The target is the sulfur carrier subunit of molybdopterin synthase from Pseudomonadota, a small protein involved in molybdenum cofactor biosynthesis. The site spans a helical surface, running from R29 to an acidic patch, and the neighbouring loops.

Target sequence: MAKVVFTSGFARRYTGGVREFEVEAKNLRGVLKAMDALFPGLGAHLEEETTVAINGEYHETGYFQPVPPGAEVFFIPRIEGG

Starting antibody Fv: VH: DVQLQESGPSLVKPSQTLSLTCSVTGDSITRQKWSWIRKFPGNRLEYMGYVYPGGETDYNPSLKSRISITRDTSKNQYYLDLNSVTTEDTATYYCANGRGEYWGQGTLVTVSA VL: DIVLTQSPATLSVTPGNSVSLSCRASQSVGTSLHWYQQKSHESPRLLIKYASTLMSGIPSRFSGSGSGTDFTLSINSVETEDFGMYFCQQRSWDSATFGGGTKLEIK

Predicted starting complex, target first:
Amino acid sequence: MAKVVFTSGFARRYTGGVREFEVEAKNLRGVLKAMDALFPGLGAHLEEETTVAINGEYHETGYFQPVPPGAEVFFIPRIEGG
Amino acid sequence: DVQLQESGPSLVKPSQTLSLTCSVTGDSITRQKWSWIRKFPGNRLEYMGYVYPGGETDYNPSLKSRISITRDTSKNQYYLDLNSVTTEDTATYYCANGRGEYWGQGTLVTVSA
Amino acid sequence: DIVLTQSPATLSVTPGNSVSLSCRASQSVGTSLHWYQQKSHESPRLLIKYASTLMSGIPSRFSGSGSGTDFTLSINSVETEDFGMYFCQQRSWDSATFGGGTKLEIK
Repeated sequence: MAKVVFTSGFARRYTGGVREFEVEAKNLRGVLKAMDALFPGLGAHLEEETTVAINGEYHETGYFQPVPPGAEVFFIPRIEGG
Repeated sequence: DVQLQESGPSLVKPSQTLSLTCSVTGDSITRQKWSWIRKFPGNRLEYMGYVYPGGETDYNPSLKSRISITRDTSKNQYYLDLNSVTTEDTATYYCANGRGEYWGQGTLVTVSA
Repeated sequence: DIVLTQSPATLSVTPGNSVSLSCRASQSVGTSLHWYQQKSHESPRLLIKYASTLMSGIPSRFSGSGSGTDFTLSINSVETEDFGMYFCQQRSWDSATFGGGTKLEIK
């Protein structure tokens, strides 16, 4: 199981304000799939609007990045120009 | 200034492999996901597949047995191979980034004996 | 698989009038629904992302609305440059589906 965490603002927009979820996933792609199943369309928002920290280590690419059992997966909104 | 350009043959015989190249300028192909899309006669658009920043792929299930998308990061190019084509694969083929913000001009590929 | 149904298939309009184009999804896509314009001999052009966000450089007469399964593209005061095909697209992070399109033509 992995613990998925969102910022308050992101959660308000997309998850009804719920900031934390437990999901079964082996990699980031599995996390996106699980969140998309709970909230249709969320996987695309996560891909396009966030950066991710897995146990505090930031990743900019690679949705096949491994997620160790018990990991914390924190999605942080990116600031995008244009 | 991201720009995409499709290239490859305009005529392919049935049962052969359709092979196309997308050349990308203005950004590295490792920075986002990239797609192939085709438009059939009659204006139907079909998503074919993605290649991700890490090189992994996801394909339209209807094509999964016949499609391969690969890339060469040193050339900043990605490729479409579609095996065992029939006349029903006649279409205009586009490359595009995953968000659909940038598209190539499209290339018509006719499958005919 | 998610099926997108666009209606009407063809919409004839006199320039200056307003129109609405419909896209209906077979299951919820949240707000992950996007609109493209394609004119003859051109590549598709992204007009609206995520149901309602107008892309930079797209005239303000275009707008989008909807969520879940029912989506609308509106064009207020159609101009002659607006004639062509309009497609909706859903995107999940690993796949995409297009609607069958609506042809917007001069009446």

Antibody residues are marked HC (heavy chain) or LC (light chain) and numbered sequentially along each chain; unmarked residues are the target's. Binding was never measured, and all structures and effects here are computed predictions.

At the start, HC K33 formed a salt bridge with E47, HC R99 and LC R91 with E48, and HC D58 and LC D94 with R29. LC Y50 lay against A44, H45 and E48, while LC W93 covered R29, L32, K33 and D36.

## Mutant 1

With HC Y52F + HC D58Y applied, predicted binding was roughly maintained, and the parent sequence stayed. In CDR-H2, the ring at HC 52 moved from F64 to Y63, and HC Y58 only grazed R29. The lost salt bridge was apparently dispensable or compensated.

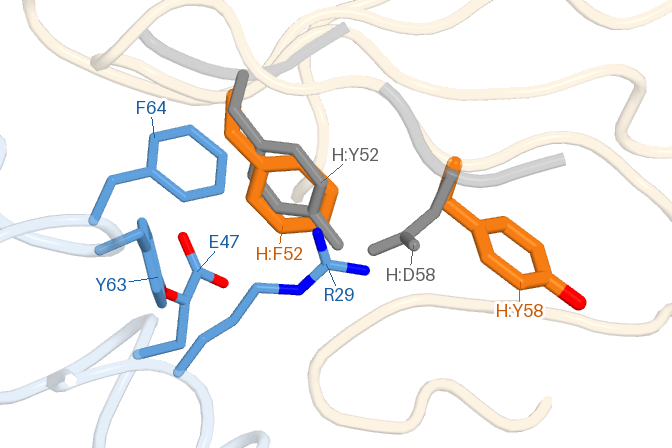
HC Y52F + HC D58Y near R29, E47, Y63 and F64, with old side chains gray, new ones orange and target residues blue. Dashes in these pictures mark polar contacts in a single prediction; the discussion ignores those that don't recur across predictions.

## Mutant 2

Should the binder carry HC Y52H + LC S95G, its affinity was predicted to rise, and this became the parent sequence. The histidine also traded F64 for Y63, and its small, polar ring may suit a spot close to E47. LC 95 had no steady contact before or after, though glycine could have relaxed CDR-L3.

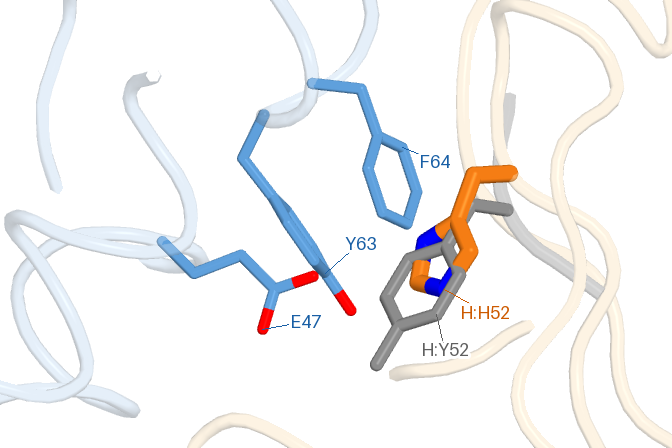
HC Y52H with E47, Y63 and F64.

## Mutant 3

The modelled interaction between the target and the HC H52T + LC G30Q variant suffered badly, leaving no reliable complex. Threonine removed the ring against Y63, and glutamine may have crowded CDR-L1 where glycine had skimmed P40 and G41.

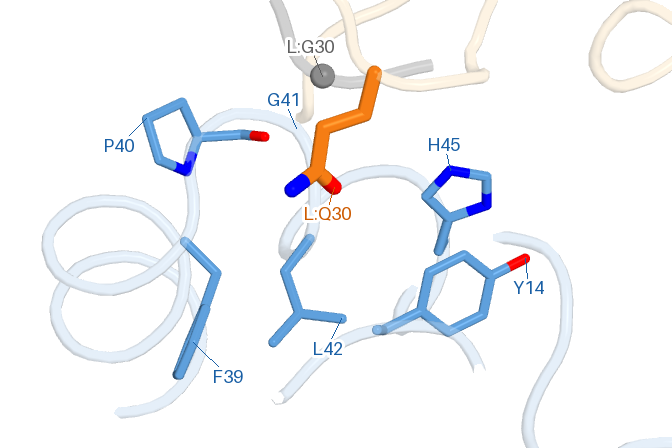
LC G30Q with Y14, P40, G41 and H45.

## Mutant 4

HC G54K + LC S92A, when placed in the parent sequence, shifted predicted binding unfavorably. HC G54 had brushed G62, and LC S92 had brushed A44 and E47. Neither replacement held a contact, but such faint losses explain little.

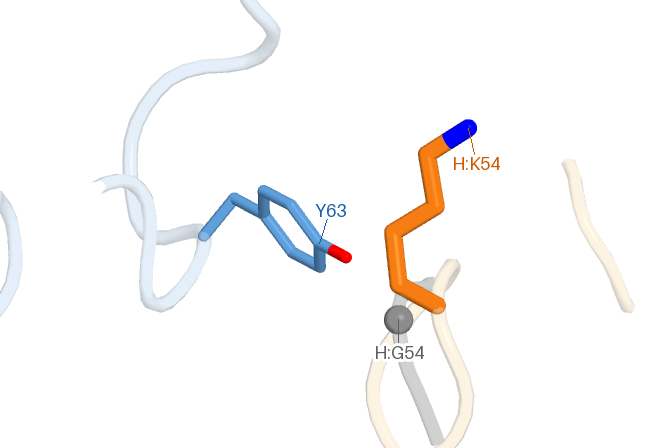
HC G54K beside Y63.

## Mutant 5

With HC P53E + LC S92Y applied, predicted binding was greatly reduced, and no dependable pose emerged. Proline's packing on T61 was exchanged for an acid near an already acidic surface, and tyrosine may have been too bulky beside A44.

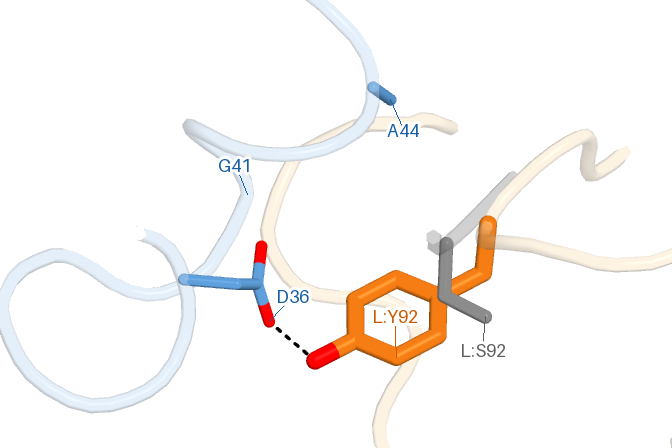
LC S92Y with D36, G41 and A44.

## Mutant 6

Should the binder carry HC R31K + HC R99P, its affinity was expected to fall sharply. HC 31 stayed clear of the target. In CDR-H3, proline still packed on E48 and removed a like-charge approach to R78, but it gave up a positive charge by the acidic patch and may have distorted the loop. LC T31 also lost its hydrogen bond to H45.

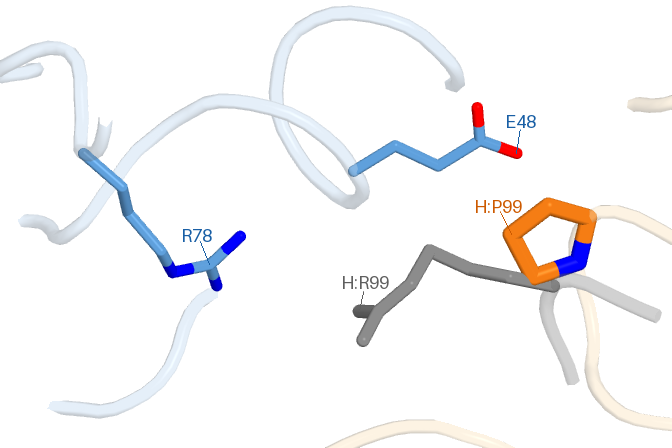
HC R99P with E48 and R78.

## Mutant 7

The computed interaction with the HC P53R + LC S56G variant was essentially unaffected, so the parent sequence stayed. Arginine gave up the T61 packing and approached the like-charged R78, while LC 56 remained out of contact. Proline was evidently not essential at HC 53.

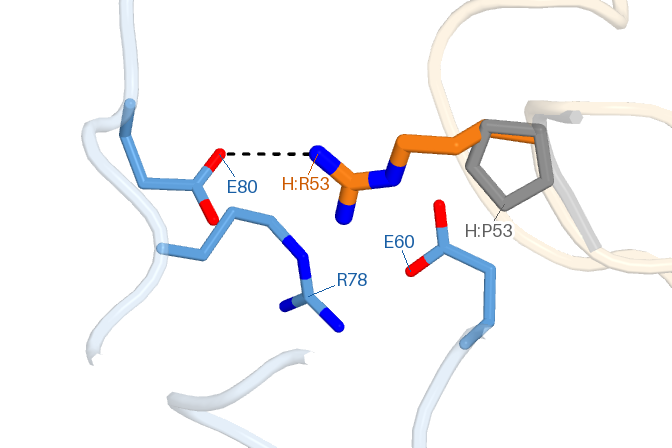
HC P53R with E60, R78 and E80, the old binder overlaid on the new pose.

## Mutant 8

LC S92H + LC A96S shifted predicted binding favorably, and both substitutions were carried forward. In CDR-L3, the light touch of LC 92 moved from A44 and E47 to D36 and A44, bringing a potential hydrogen-bond donor toward the aspartate. LC 96 made no steady contact either way, so the cause of the gain remained uncertain.

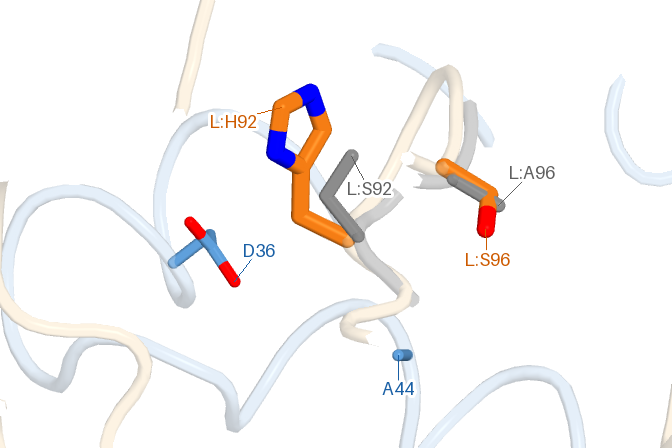
LC S92H + LC A96S with D36 and A44.

## Mutant 9

With HC G54S + HC D58A applied, predicted binding was much reduced. Serine grazed G62 and Y63, and alanine lost the R29 salt bridge, although HC Y50 and HC E56 gained hydrogen bonds to Y63. Mutant 1 had tolerated losing that bridge, so the small side chain or the loss of glycine's flexibility may have mattered more.

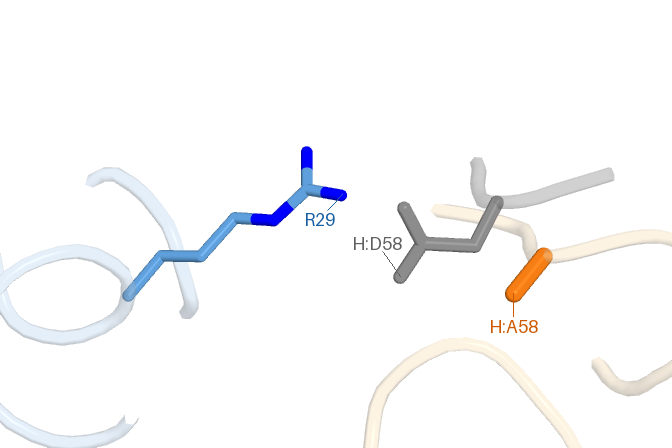
HC D58A beside R29.

## Mutant 10

Should the binder carry HC G98N + LC Y50F, its modelled affinity would drop steeply. In CDR-L2, phenylalanine packed along A44, H45, E48 and E49 but lacked the hydroxyl that had bonded to E48 and the A44 backbone. Asparagine lost glycine's slight contact with E48 and may have strained CDR-H3.

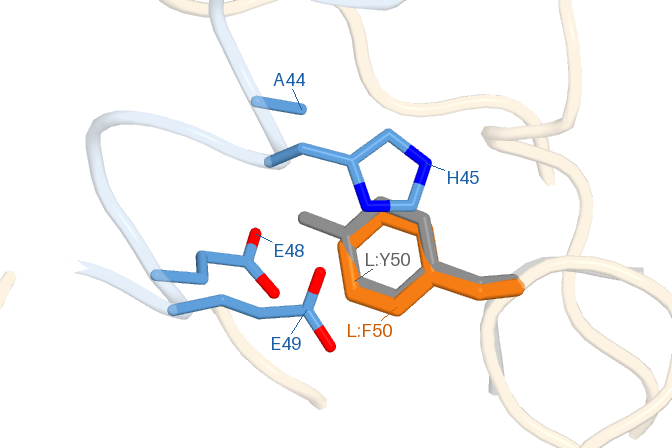
LC Y50F with A44, H45, E48 and E49.

## Mutant 11

The predicted interaction with the HC H52R + HC P53Y variant suffered heavily. Histidine had by now been hydrogen-bonding to E47; arginine formed a salt bridge there and engaged Y63, while tyrosine packed on E60 instead of T61. However, HC K33 stopped packing on E47 and LC W93 left L32, suggesting that the larger side chains unsettled the fit.

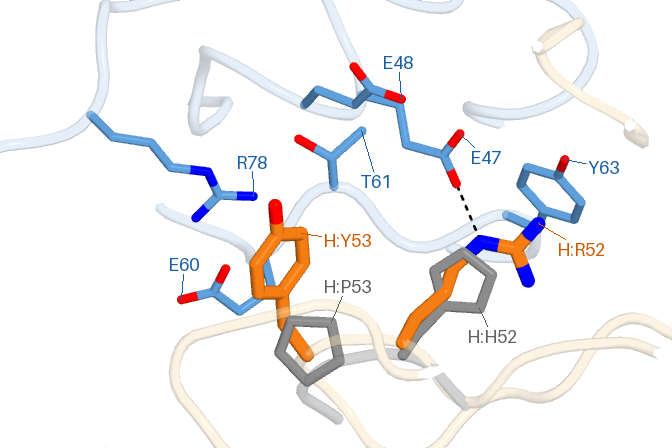
HC H52R + HC P53Y with E47, E60, T61 and Y63, the old binder overlaid on the new pose.

## Mutant 12

LC Y50Q + LC W93S, placed in the parent sequence, shifted predicted binding very unfavorably, with no convincing pose. The rings against H45 and E49 and across R29 to D36 went together, probably removing too much packing surface.

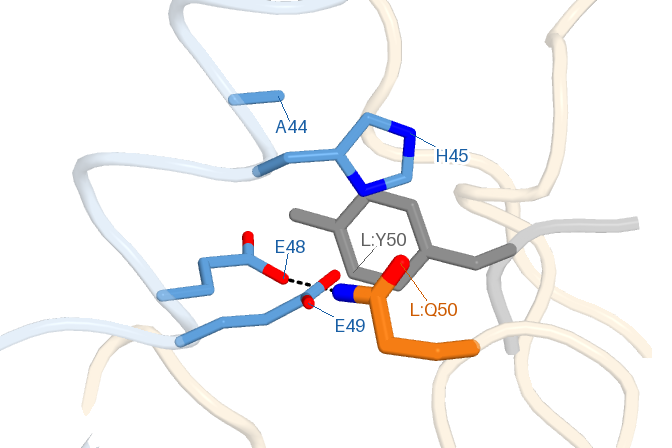
LC Y50Q with A44, H45, E48 and E49.

## Mutant 13

With HC G98E + LC Y50D applied, predicted binding was severely reduced, and the antibody could not be placed reliably. Both positions had contacted E48, so the new carboxylates were probably repelled by the acidic patch.

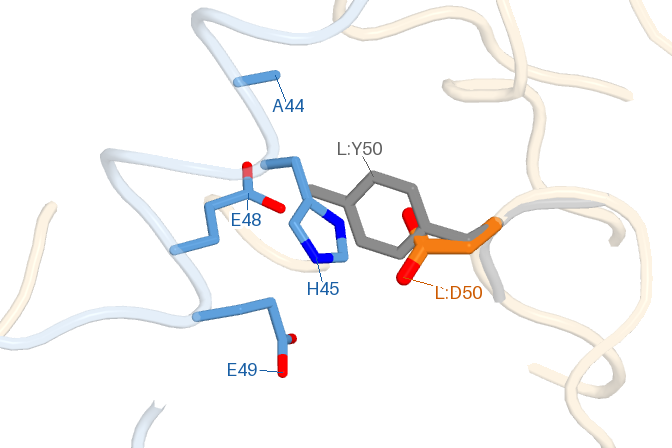
LC Y50D with A44, H45, E48 and E49, the variant overlaid on the earlier pose.

## Mutant 14

Should the binder carry HC K33E + HC D58N, its affinity was expected to plunge, and no trustworthy complex formed. The substitutions removed the charges paired with E47 and R29. Reversing the CDR-H1 lysine presumably also turned attraction to E47 into repulsion.

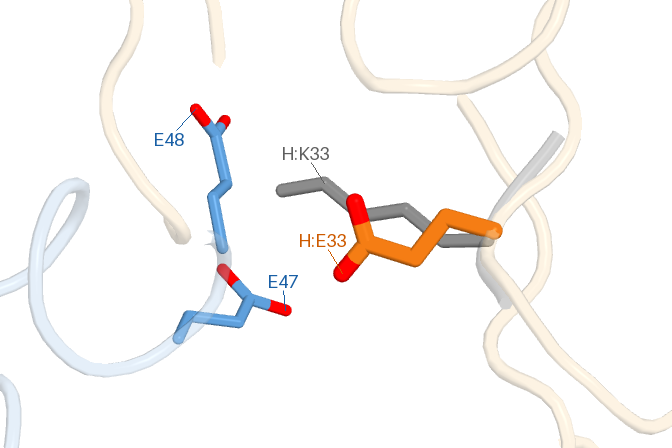
HC K33E with E47 and E48, the variant overlaid on the earlier pose.

## Mutant 15

The modelled interaction with the HC R31K + HC E56R variant suffered greatly. HC 31 still grazed E60, and HC 56 still packed on F64. LC W93 lost L32 while LC H92 gained a hydrogen bond to D36, changes that hardly accounted for so large a drop.

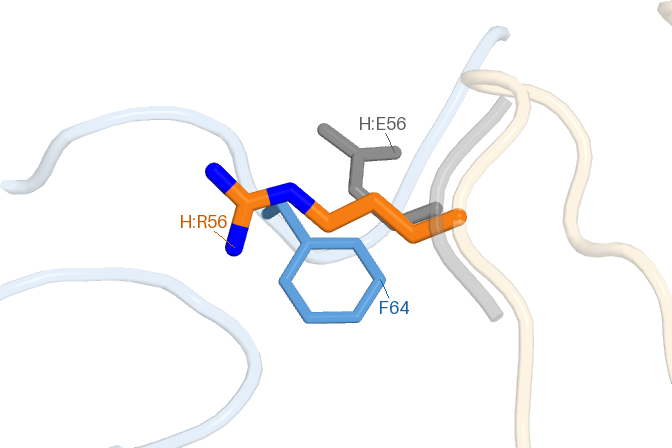
HC E56R beside F64.

## Mutant 16

HC R99Y + LC T31Q shifted predicted binding strongly for the worse, leaving the pose uncertain. LC T31 had no steady contact in this parent sequence, so losing the arginine against E48 seemed the likelier cause, though it was not tested alone.

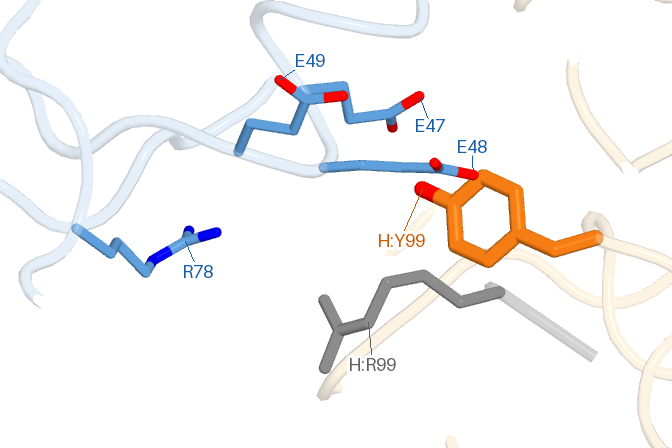
HC R99Y with E47, E48, E49 and R78.

## Mutant 17

With HC Q32G + LC Y50W applied, predicted binding was enhanced, and both substitutions were kept. Tryptophan spread over A44, H45, E48 and E49 and hydrogen-bonded to E49 in place of tyrosine's bonds to A44 and E48. Unlike phenylalanine, it offered both a ring and a donor, which may explain its fit.

HC 32, previously out of contact, now grazed E60 and may share the credit. Nearby, HC R99 gained a hydrogen bond to the E48 backbone, LC R91 packed on E48, and LC H92 bonded to D36.

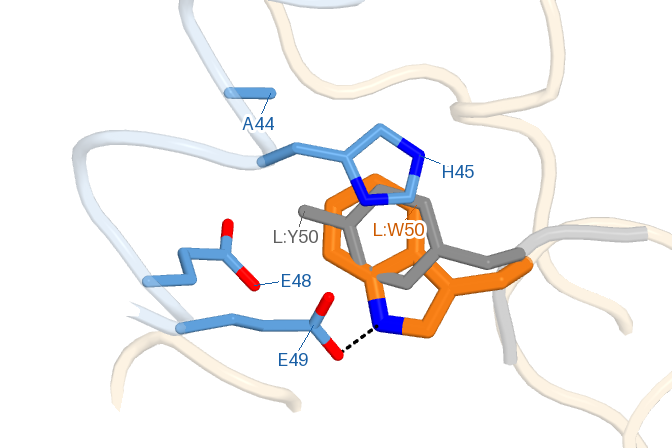
LC Y50W with A44, H45, E48 and E49.

## The final design

Mutant 17 was the best overall and was predicted to bind far better than the start, with a confidently modelled interface. It carried HC Q32G + HC Y52H + LC Y50W + LC S92H + LC S95G + LC A96S.

Final sequence: VH: DVQLQESGPSLVKPSQTLSLTCSVTGDSITRGKWSWIRKFPGNRLEYMGYVHPGGETDYNPSLKSRISITRDTSKNQYYLDLNSVTTEDTATYYCANGRGEYWGQGTLVTVSA VL: DIVLTQSPATLSVTPGNSVSLSCRASQSVGTSLHWYQQKSHESPRLLIKWASTLMSGIPSRFSGSGSGTDFTLSINSVETEDFGMYFCQQRHWDGSTFGGGTKLEIK

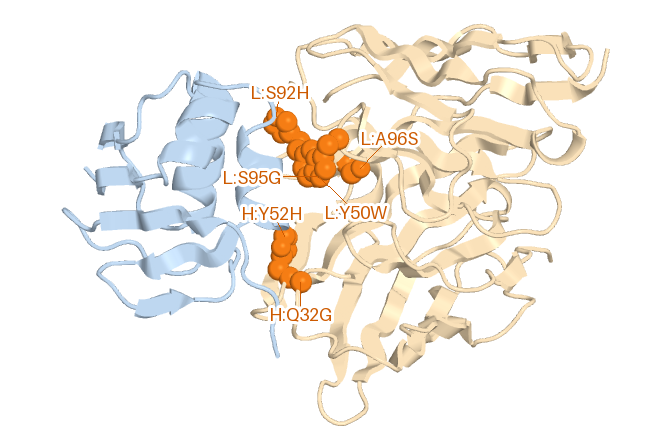
The final complex, with the target pale blue, the binder pale orange and side chains changed from the start as orange spheres.

## What the target wants

Because substitutions came in pairs, preferences at single positions remain inferences. The predictions favored positive side chains at HC K33, HC R99 and LC R91 facing E47 and E48. They also favored broad aromatic packing: LC W93 across R29 to D36, and a ring with a hydrogen-bond donor at LC 50 over A44 to E49.

Histidine suited HC 52, between E47 and Y63, and LC 92, beside D36. HC E56 packed on F64, and HC D58 ended up against Y63 rather than R29.

The predictions argued against adding acids near E47 to E49, stripping the light-chain rings, or replacing the glycines at HC 54, HC 98 and LC 30.